Biochemist: The starting design is a 67-residue minibinder against Immunity protein 35 from Flavobacteriales.

Starting design: MTKEQKEVKKRYLKLVNQLLNFEGDFQSYKTAVEIDFEVLVKKGYISKKDLKNFKKLIDKIEKYINQ

Target, possibly one domain of the protein: MKEQALIEQVENYLLDSDTNFVKNSVRYVGVRENHVISNEKPKDYYFLNYDAVADENNQYSTQSYFVLIDKISKKISYILGPQSLEKIEDTE

Modelled complex:
Amino acid sequence: MKEQALIEQVENYLLDSDTNFVKNSVRYVGVRENHVISNEKPKDYYFLNYDAVADENNQYSTQSYFVLIDKISKKISYILGPQSLEKIEDTE
Amino acid sequence: MTKEQKEVKKRYLKLVNQLLNFEGDFQSYKTAVEIDFEVLVKKGYISKKDLKNFKKLIDKIEKYINQ
């Protein structure tokens, strides 16, 4: 398991999506096996966290998000924020 | 209190405060927060008693927002 590779994957995703995240805030949290989310089949996920700017006029106002990466496919599956759950859909 | 313990406590308070104003999938976010805290216990930044107290507070918040 390479925590830095997972961190870089999340950083690249955030950059590609133009998310205003706090640089160097992406961190590895851990792994949870047989995790159930959104009424879907249990899967193993890596959990990561990042902070994002909540107000473009106040860059000190941030909110924390969690990123779930499917351990088998290695793809980002969900982003959990304090105001939303976003399922990341993948075309194959 | 060490600098690392102080930073961990700030993160805890931030995450708890976000739950007070939560408007999304509370259960999924709560679970992720609890996983984060369990890791902090494993690394020695917080105690198992602290984790128990944090979970109780989160449960009280959950009951409050679901009234």

How does the binder sit?

Structural biologist: All the structures and binding effects here are computed, not measured. Two binder helices and their connecting loop lie against the target's strands and its Pro82 loop. On helix 1, Lys14 forms a salt bridge with target Asp51, and Gln18 hydrogen-bonds to the backbone of target Ser64. On helix 2, Tyr29, Ala32 and Val33 gather around target Phe66, while Asp36 and Glu38 pair with target Arg27 and Arg32, respectively.

Biochemist: With that as the template, what do the mutations F22T, I35F, D36I and L40K do together?

Structural biologist: They are predicted to be damaging. In the template, Phe22 rests on target Pro82, Ile35 on target Arg32 and Phe47, and Asp36 pairs with target Arg27; Leu40 has no stable contact. Isoleucine cannot keep that salt bridge, which may matter, but this candidate has no reliable pose to inspect.

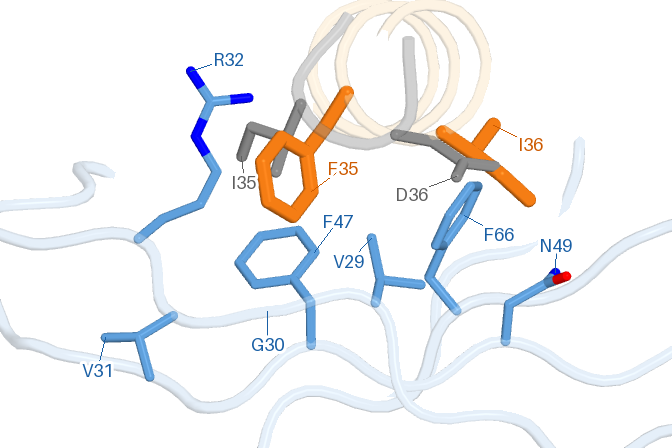
I35F and D36I, with old side chains in gray, new ones in orange, and target residues including Val29, Arg32 and Phe47 in blue. Each close-up shows one of several predicted models, with close polar atoms joined by dashes; only those that persist from model to model count as bonds in the text.

Biochemist: What about Q18T with Y29L?

Structural biologist: Predicted affinity is lower. Binder Gln18 and Tyr29 both hydrogen-bond to the backbone of target Ser64, and the tyrosine also covers target Phe66, Leu80, Gly81 and Pro82. The shorter replacements may not span that surface, though their placement is uncertain.

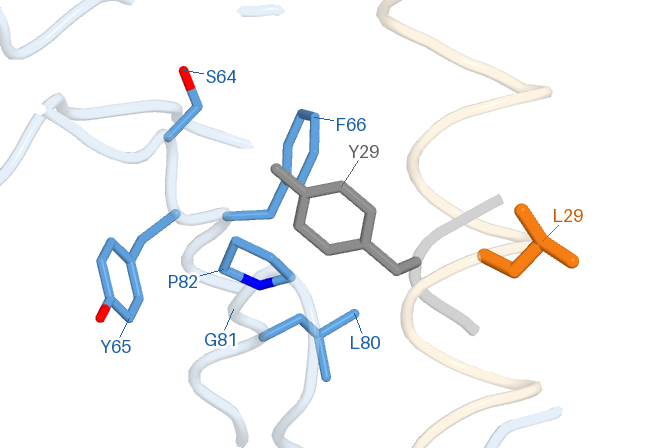
Y29L beside target Ser64, Phe66, Leu80 and Pro82.

Biochemist: And F22N alone?

Structural biologist: It is predicted to be advantageous, and this candidate becomes the template. In the binder loop, Phe22 simply lies against target Pro82, whereas Asn22 keeps that contact and adds a hydrogen bond to the proline's backbone. Binder Asn21 and Glu23 also gain contacts with target Gln83, although Asp36 leaves target Phe66. A small amide probably suits this loop because it can satisfy an exposed carbonyl, which a phenyl ring cannot.

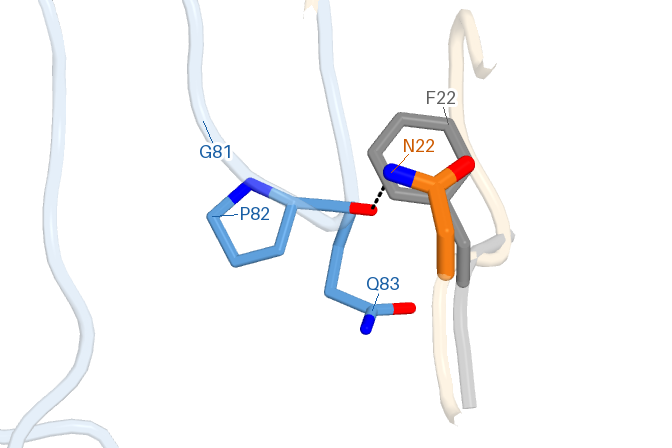
F22N beside target Gly81, Pro82 and Gln83.

Biochemist: How does R11K with S28F compare?

Structural biologist: Predicted affinity is much lower, and no dependable pose emerges. Arg11 on helix 1 lies against the like-charged target Arg27, and lysine keeps that charge. Ser28 on helix 2 fits against target Ile37 and Leu80, where a phenyl ring may lack room, but neither mutation is tested alone.

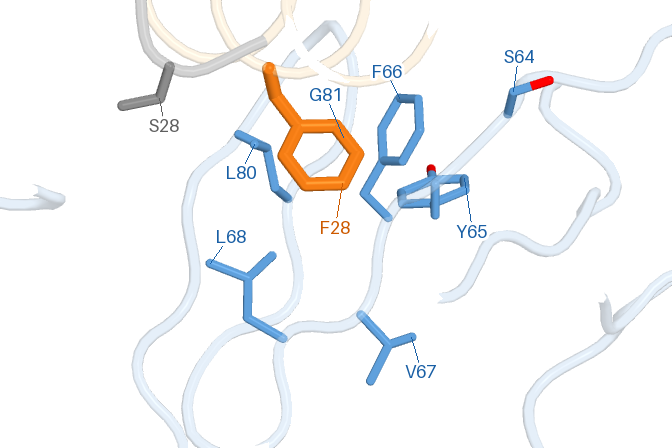
S28F laid onto the earlier design's pose, near target Phe66, Leu68 and Leu80.

Biochemist: Suppose N22Y, G24E, I35E and E38S come together?

Structural biologist: That set is predicted to be severely damaging. Binder Asn22 and Gly24 normally hydrogen-bond to the backbone of target Pro82, Ile35 touches target Arg32 and Phe47, and Glu38 pairs with that arginine. The new contacts are unresolved, but disturbing the loop, putting charge beside an aromatic ring and removing a salt bridge could all contribute.

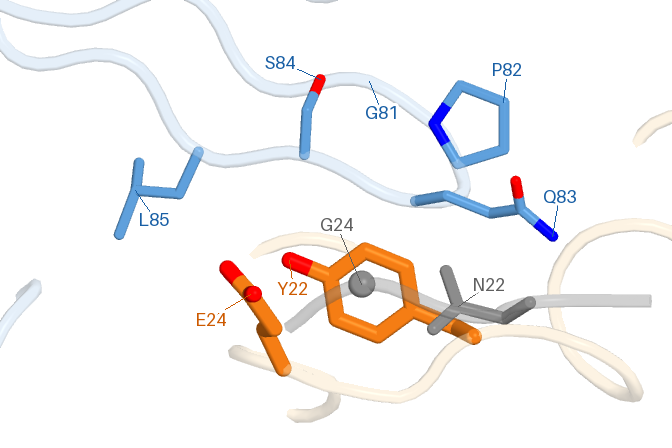
N22Y and G24E along target Gly81 through Leu85.

Biochemist: What happens with N21E and A32T?

Structural biologist: Predicted affinity is far lower, and the binder cannot be placed with confidence. In the template, Asn21 makes a backbone hydrogen bond with target Gln83, and Ala32 nestles against target Phe47 and Phe66. A branched, polar threonine may fit poorly there, though the new charge at binder position 21 could also be responsible.

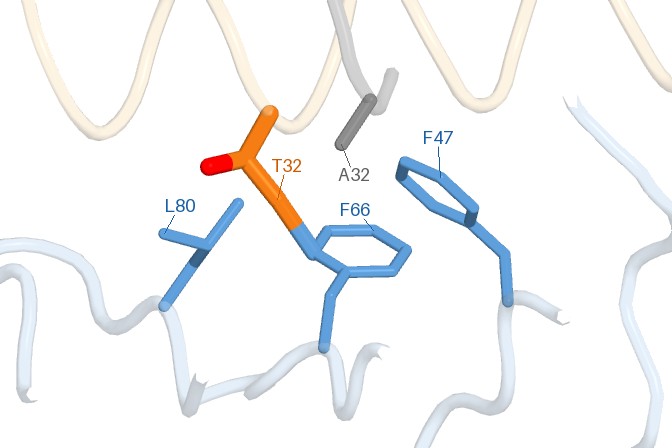
A32T beside target Phe47, Phe66 and Leu80.

Biochemist: And K14V with E23K?

Structural biologist: The pair is predicted to be tolerated, with essentially no change, so the template stays. Val14 gives up the lysine's salt bridge to target Asp51 and hydrogen bond to target Thr62, and only grazes target Ser64. Lys23 keeps the glutamate's contacts with target Pro82 and Gln83. Its charge, or a new hydrogen bond from binder Gln18 to the backbone of target Thr62, might offset the losses.

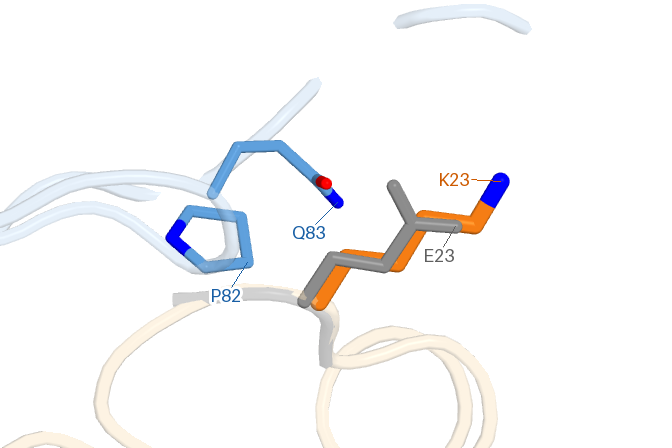
E23K beside target Pro82 and Gln83.

Biochemist: What do G24L and S28W give?

Structural biologist: Lower predicted affinity. Binder Gly24 bonds backbone to backbone with target Pro82, and Ser28 sits against target Ile37 and Leu80. Enlarging these small residues may prevent a close approach, but that is an inference without a trustworthy pose behind it.

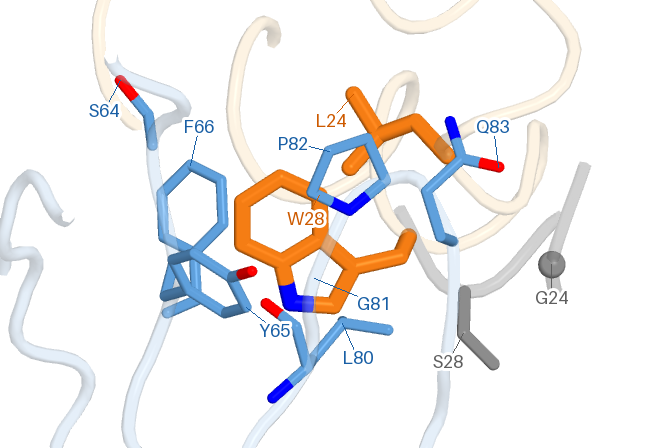
S28W and G24L laid onto the earlier design's pose, near target Phe66, Leu80 and Pro82.

Biochemist: How about T31S and D36E, both on helix 2?

Structural biologist: Predicted affinity is higher, and both enter the template. Ser31 only brushes target His35, where threonine made fuller contact. Glu36 keeps the aspartate's salt bridge to target Arg27 and its contact with target Val29. Meanwhile, binder Arg11 gains a hydrogen bond to target Asn49 and a salt bridge to target Asp51, so the benefit may come indirectly, through a rearranged polar network.

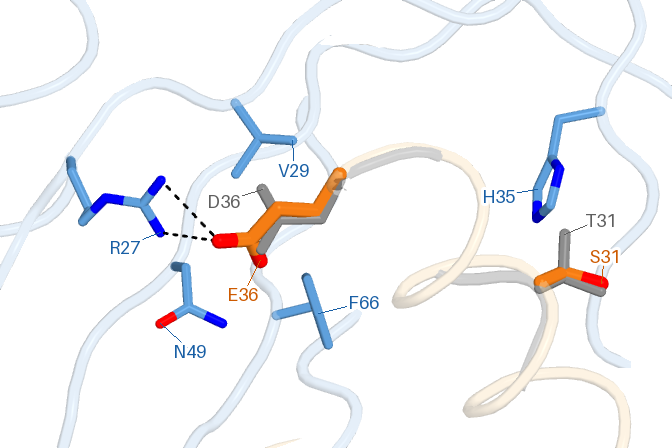
D36E and T31S with target Arg27, Val29, His35 and Asn49.

Biochemist: What does E23V do by itself?

Structural biologist: It is predicted to be damaging. Like glutamate, valine makes the backbone hydrogen bond with target Pro82 and touches target Gln83, so the contacts do not explain the result. A branched hydrophobic residue may simply suit this binder loop less well.

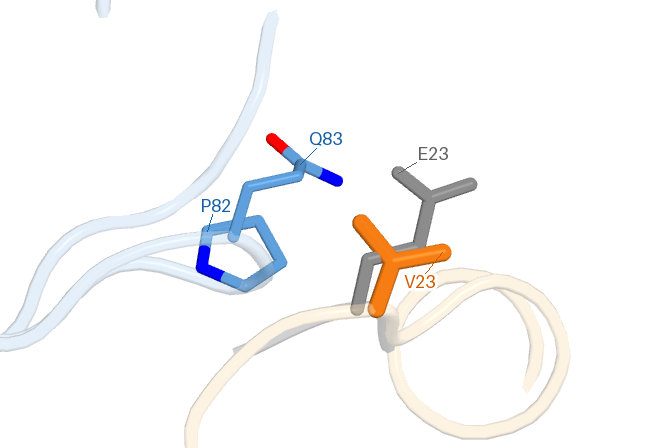
E23V beside target Pro82 and Gln83.

Biochemist: And Y29F with I35Y?

Structural biologist: This candidate is predicted to be advantageous and becomes the template. Phe29 loses the hydroxyl's bond to target Ser64 but still covers target Phe66, Leu80, Gly81 and Pro82, suggesting that the ring is the important part. Tyr35 retains the isoleucine's contacts with target Arg32 and Phe47, extends to target Val29 and Gly30, and hydrogen-bonds to the backbone of target Val31. That reach along the strand plausibly helps, although the mutations are not separated and several helix 1 contacts also shift.

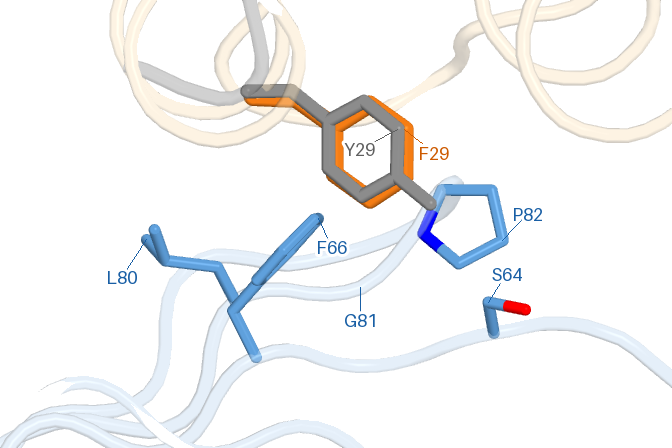
Y29F beside target Ser64, Phe66, Leu80 and Pro82.

Biochemist: What about L13E, Q18E, E23K and V41N?

Structural biologist: Predicted affinity is much higher, and all four join the template. Glu18 keeps the glutamine's hydrogen bond to the backbone of target Ser64 and adds one to its side chain, while leaving target Gln63. A carboxylate can accept bonds from both a backbone NH and a hydroxyl, which may suit this site. Lys23 preserves the contacts with target Pro82 and Gln83, and binder positions 13 and 41 have no persistent contact before or after. This candidate alone cannot assign the credit.

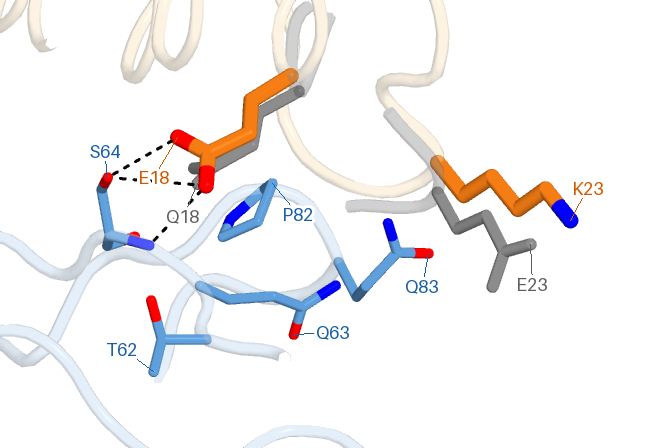
Q18E and E23K with target Gln63, Ser64, Pro82 and Gln83.

Biochemist: How do R11D and V33W fare?

Structural biologist: They are predicted to be strongly damaging. Asp11 loses the arginine's salt bridge to target Asp51 and hydrogen bond to target Ser64, as one might expect from reversing the charge. Trp33 touches target Phe66, as valine does, and reaches target Ser64. However, binder Tyr35 leaves target Phe47 and binder Val39 leaves target Val29, so the bulky ring may be displacing helix 2.

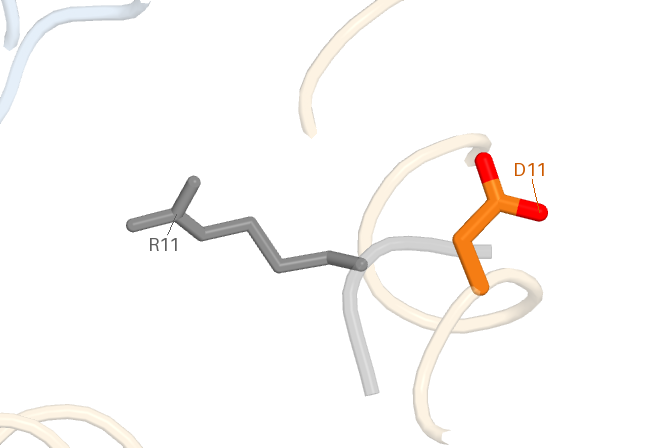
R11D with the old binder laid onto the new pose, and no target residue near enough to draw.

Biochemist: What of E18Q with L40K?

Structural biologist: Predicted affinity is lower. Gln18 holds the backbone of target Ser64 and regains target Gln63, but loses the bond to the serine's side chain. Binder position 40 has no lasting contact either way, so position 18 is the likelier cause, though not a proven one.

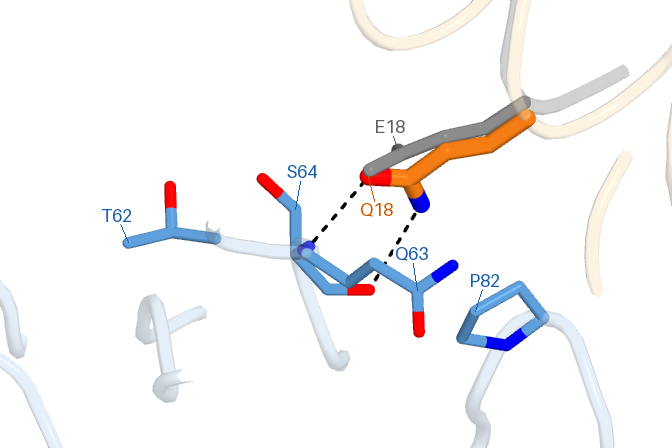
E18Q beside target Thr62, Gln63, Ser64 and Pro82.

Biochemist: And E18Q paired with K43Q?

Structural biologist: That is also predicted to be damaging. Gln18 again loses the side-chain bond to target Ser64, and Gln43 gives up the lysine's faint contact with target Val29. The repetition supports a preference for glutamate at binder position 18.

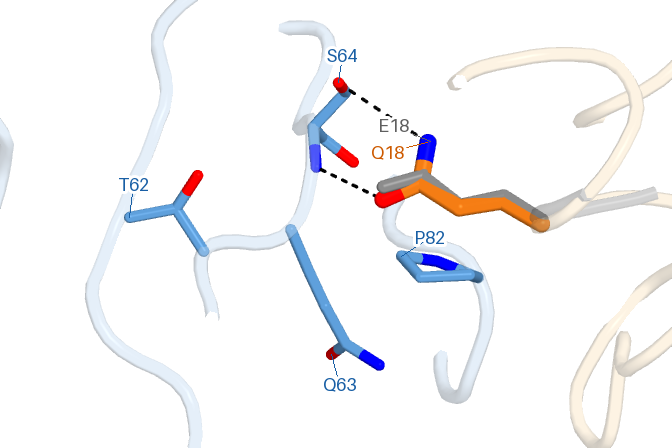
E18Q with target Thr62 through Ser64, and Pro82.

Biochemist: What does V33R do alone?

Structural biologist: Predicted affinity is far lower. Arg33 still touches target Phe66 and even hydrogen-bonds to target Ser64. But binder Arg11 loses its bonds to target Asp51 and Ser64, and binder Glu36 trades target Asn49 for Arg27. The long, charged side chain probably competes with Arg11 while suiting the aromatic surface less well than valine. A new hydrogen bond can cost more than it brings.

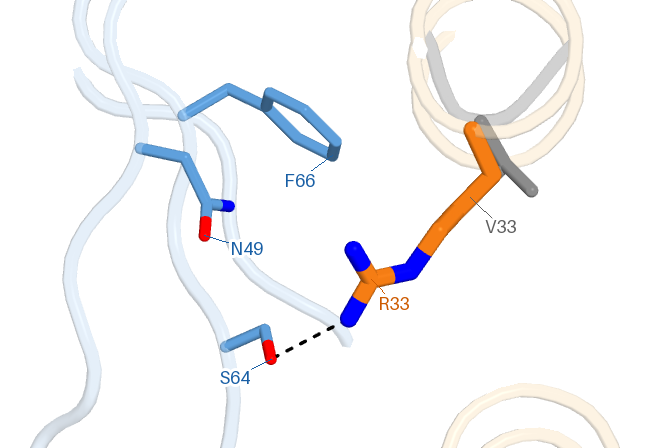
V33R beside target Asn49, Ser64 and Phe66.

Biochemist: How about E18Q with V39T?

Structural biologist: Together they are predicted to be very damaging. Val39 on helix 2 lies against target Val29, which the more polar threonine hardly reaches. Here Gln18 keeps both hydrogen bonds to target Ser64, so losing one cannot be the explanation. Weaker hydrophobic contact and the missing charge at binder position 18 may both count.

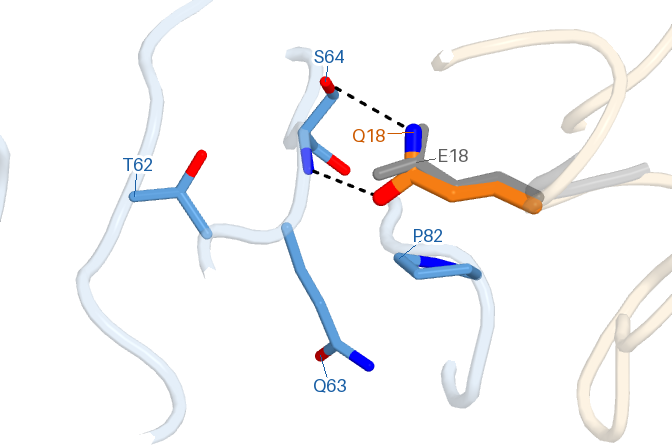
E18Q near target Gln63, Ser64 and Pro82.

Biochemist: And K14Q, K23Q, G24T and S28V?

Structural biologist: Predicted affinity is much lower, with no convincing bound arrangement. In the template, Lys14 bonds to target Asp51 and Thr62, Lys23 and Gly24 hold the backbone of target Pro82, and Ser28 touches target Leu80. Removing the salt bridge and adding branched side chains at two small positions are plausible causes that cannot be told apart.

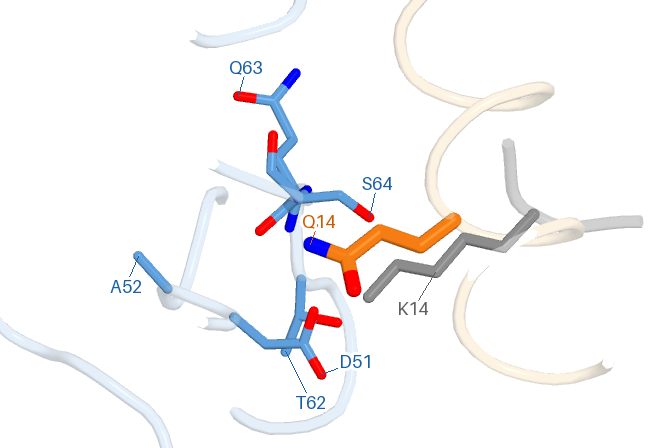
K14Q laid onto the earlier design's pose, near target Asp51, Thr62 and Gln63.

Biochemist: Which design comes out best overall?

Structural biologist: The template carrying L13E, Q18E, F22N, E23K, Y29F, T31S, I35Y, D36E and V41N. Its predicted affinity is much higher than the starting design's, and its interface is modelled with confidence.

Final design: MTKEQKEVKKRYEKLVNELLNNKGDFQSFKSAVEYEFEVLNKKGYISKKDLKNFKKLIDKIEKYINQ

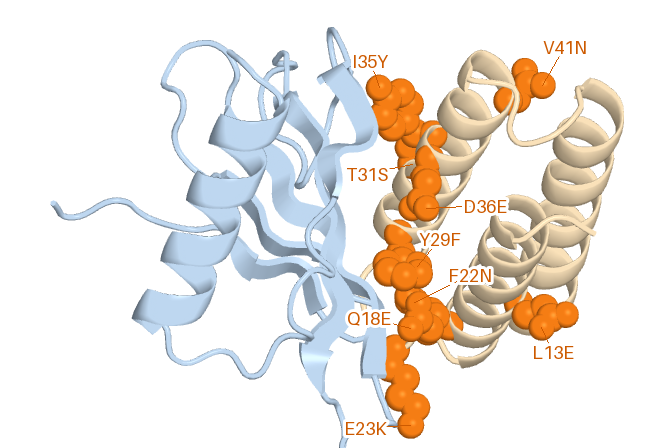
The whole final complex, with the target in pale blue, the binder in pale orange, and side chains that differ from the start as orange spheres.

Biochemist: So what does this target want from a binder?

Structural biologist: The predictions favor a hydrophobic face on helix 2, bordered by well-placed polar groups. On that face, the binder's Phe29 covers target Phe66 and Leu80 through Pro82, compact Ala32 and Val33 meet target Phe66, and Val39 meets target Val29. Binder Tyr35 supplies both a ring and a hydrogen bond along the strand at target Val31, while Glu36 reaches target Asn49.

On helix 1, they favor positive Arg11 and Lys14 facing target Asp51, although losing Lys14 is tolerated alongside E23K, and Glu18 accepting hydrogen bonds from target Ser64. In the binder loop, they favor Asn22 and the backbone of residues 23 and 24 holding target Pro82.

The clearest things to avoid, from single mutations, are arginine at binder position 33 and valine at 23. Less certainly, because those mutations come in groups, the predictions favor keeping binder positions 24, 28 and 32 small, position 29 aromatic, position 39 nonpolar, and negative charge away from positions 11 and 35.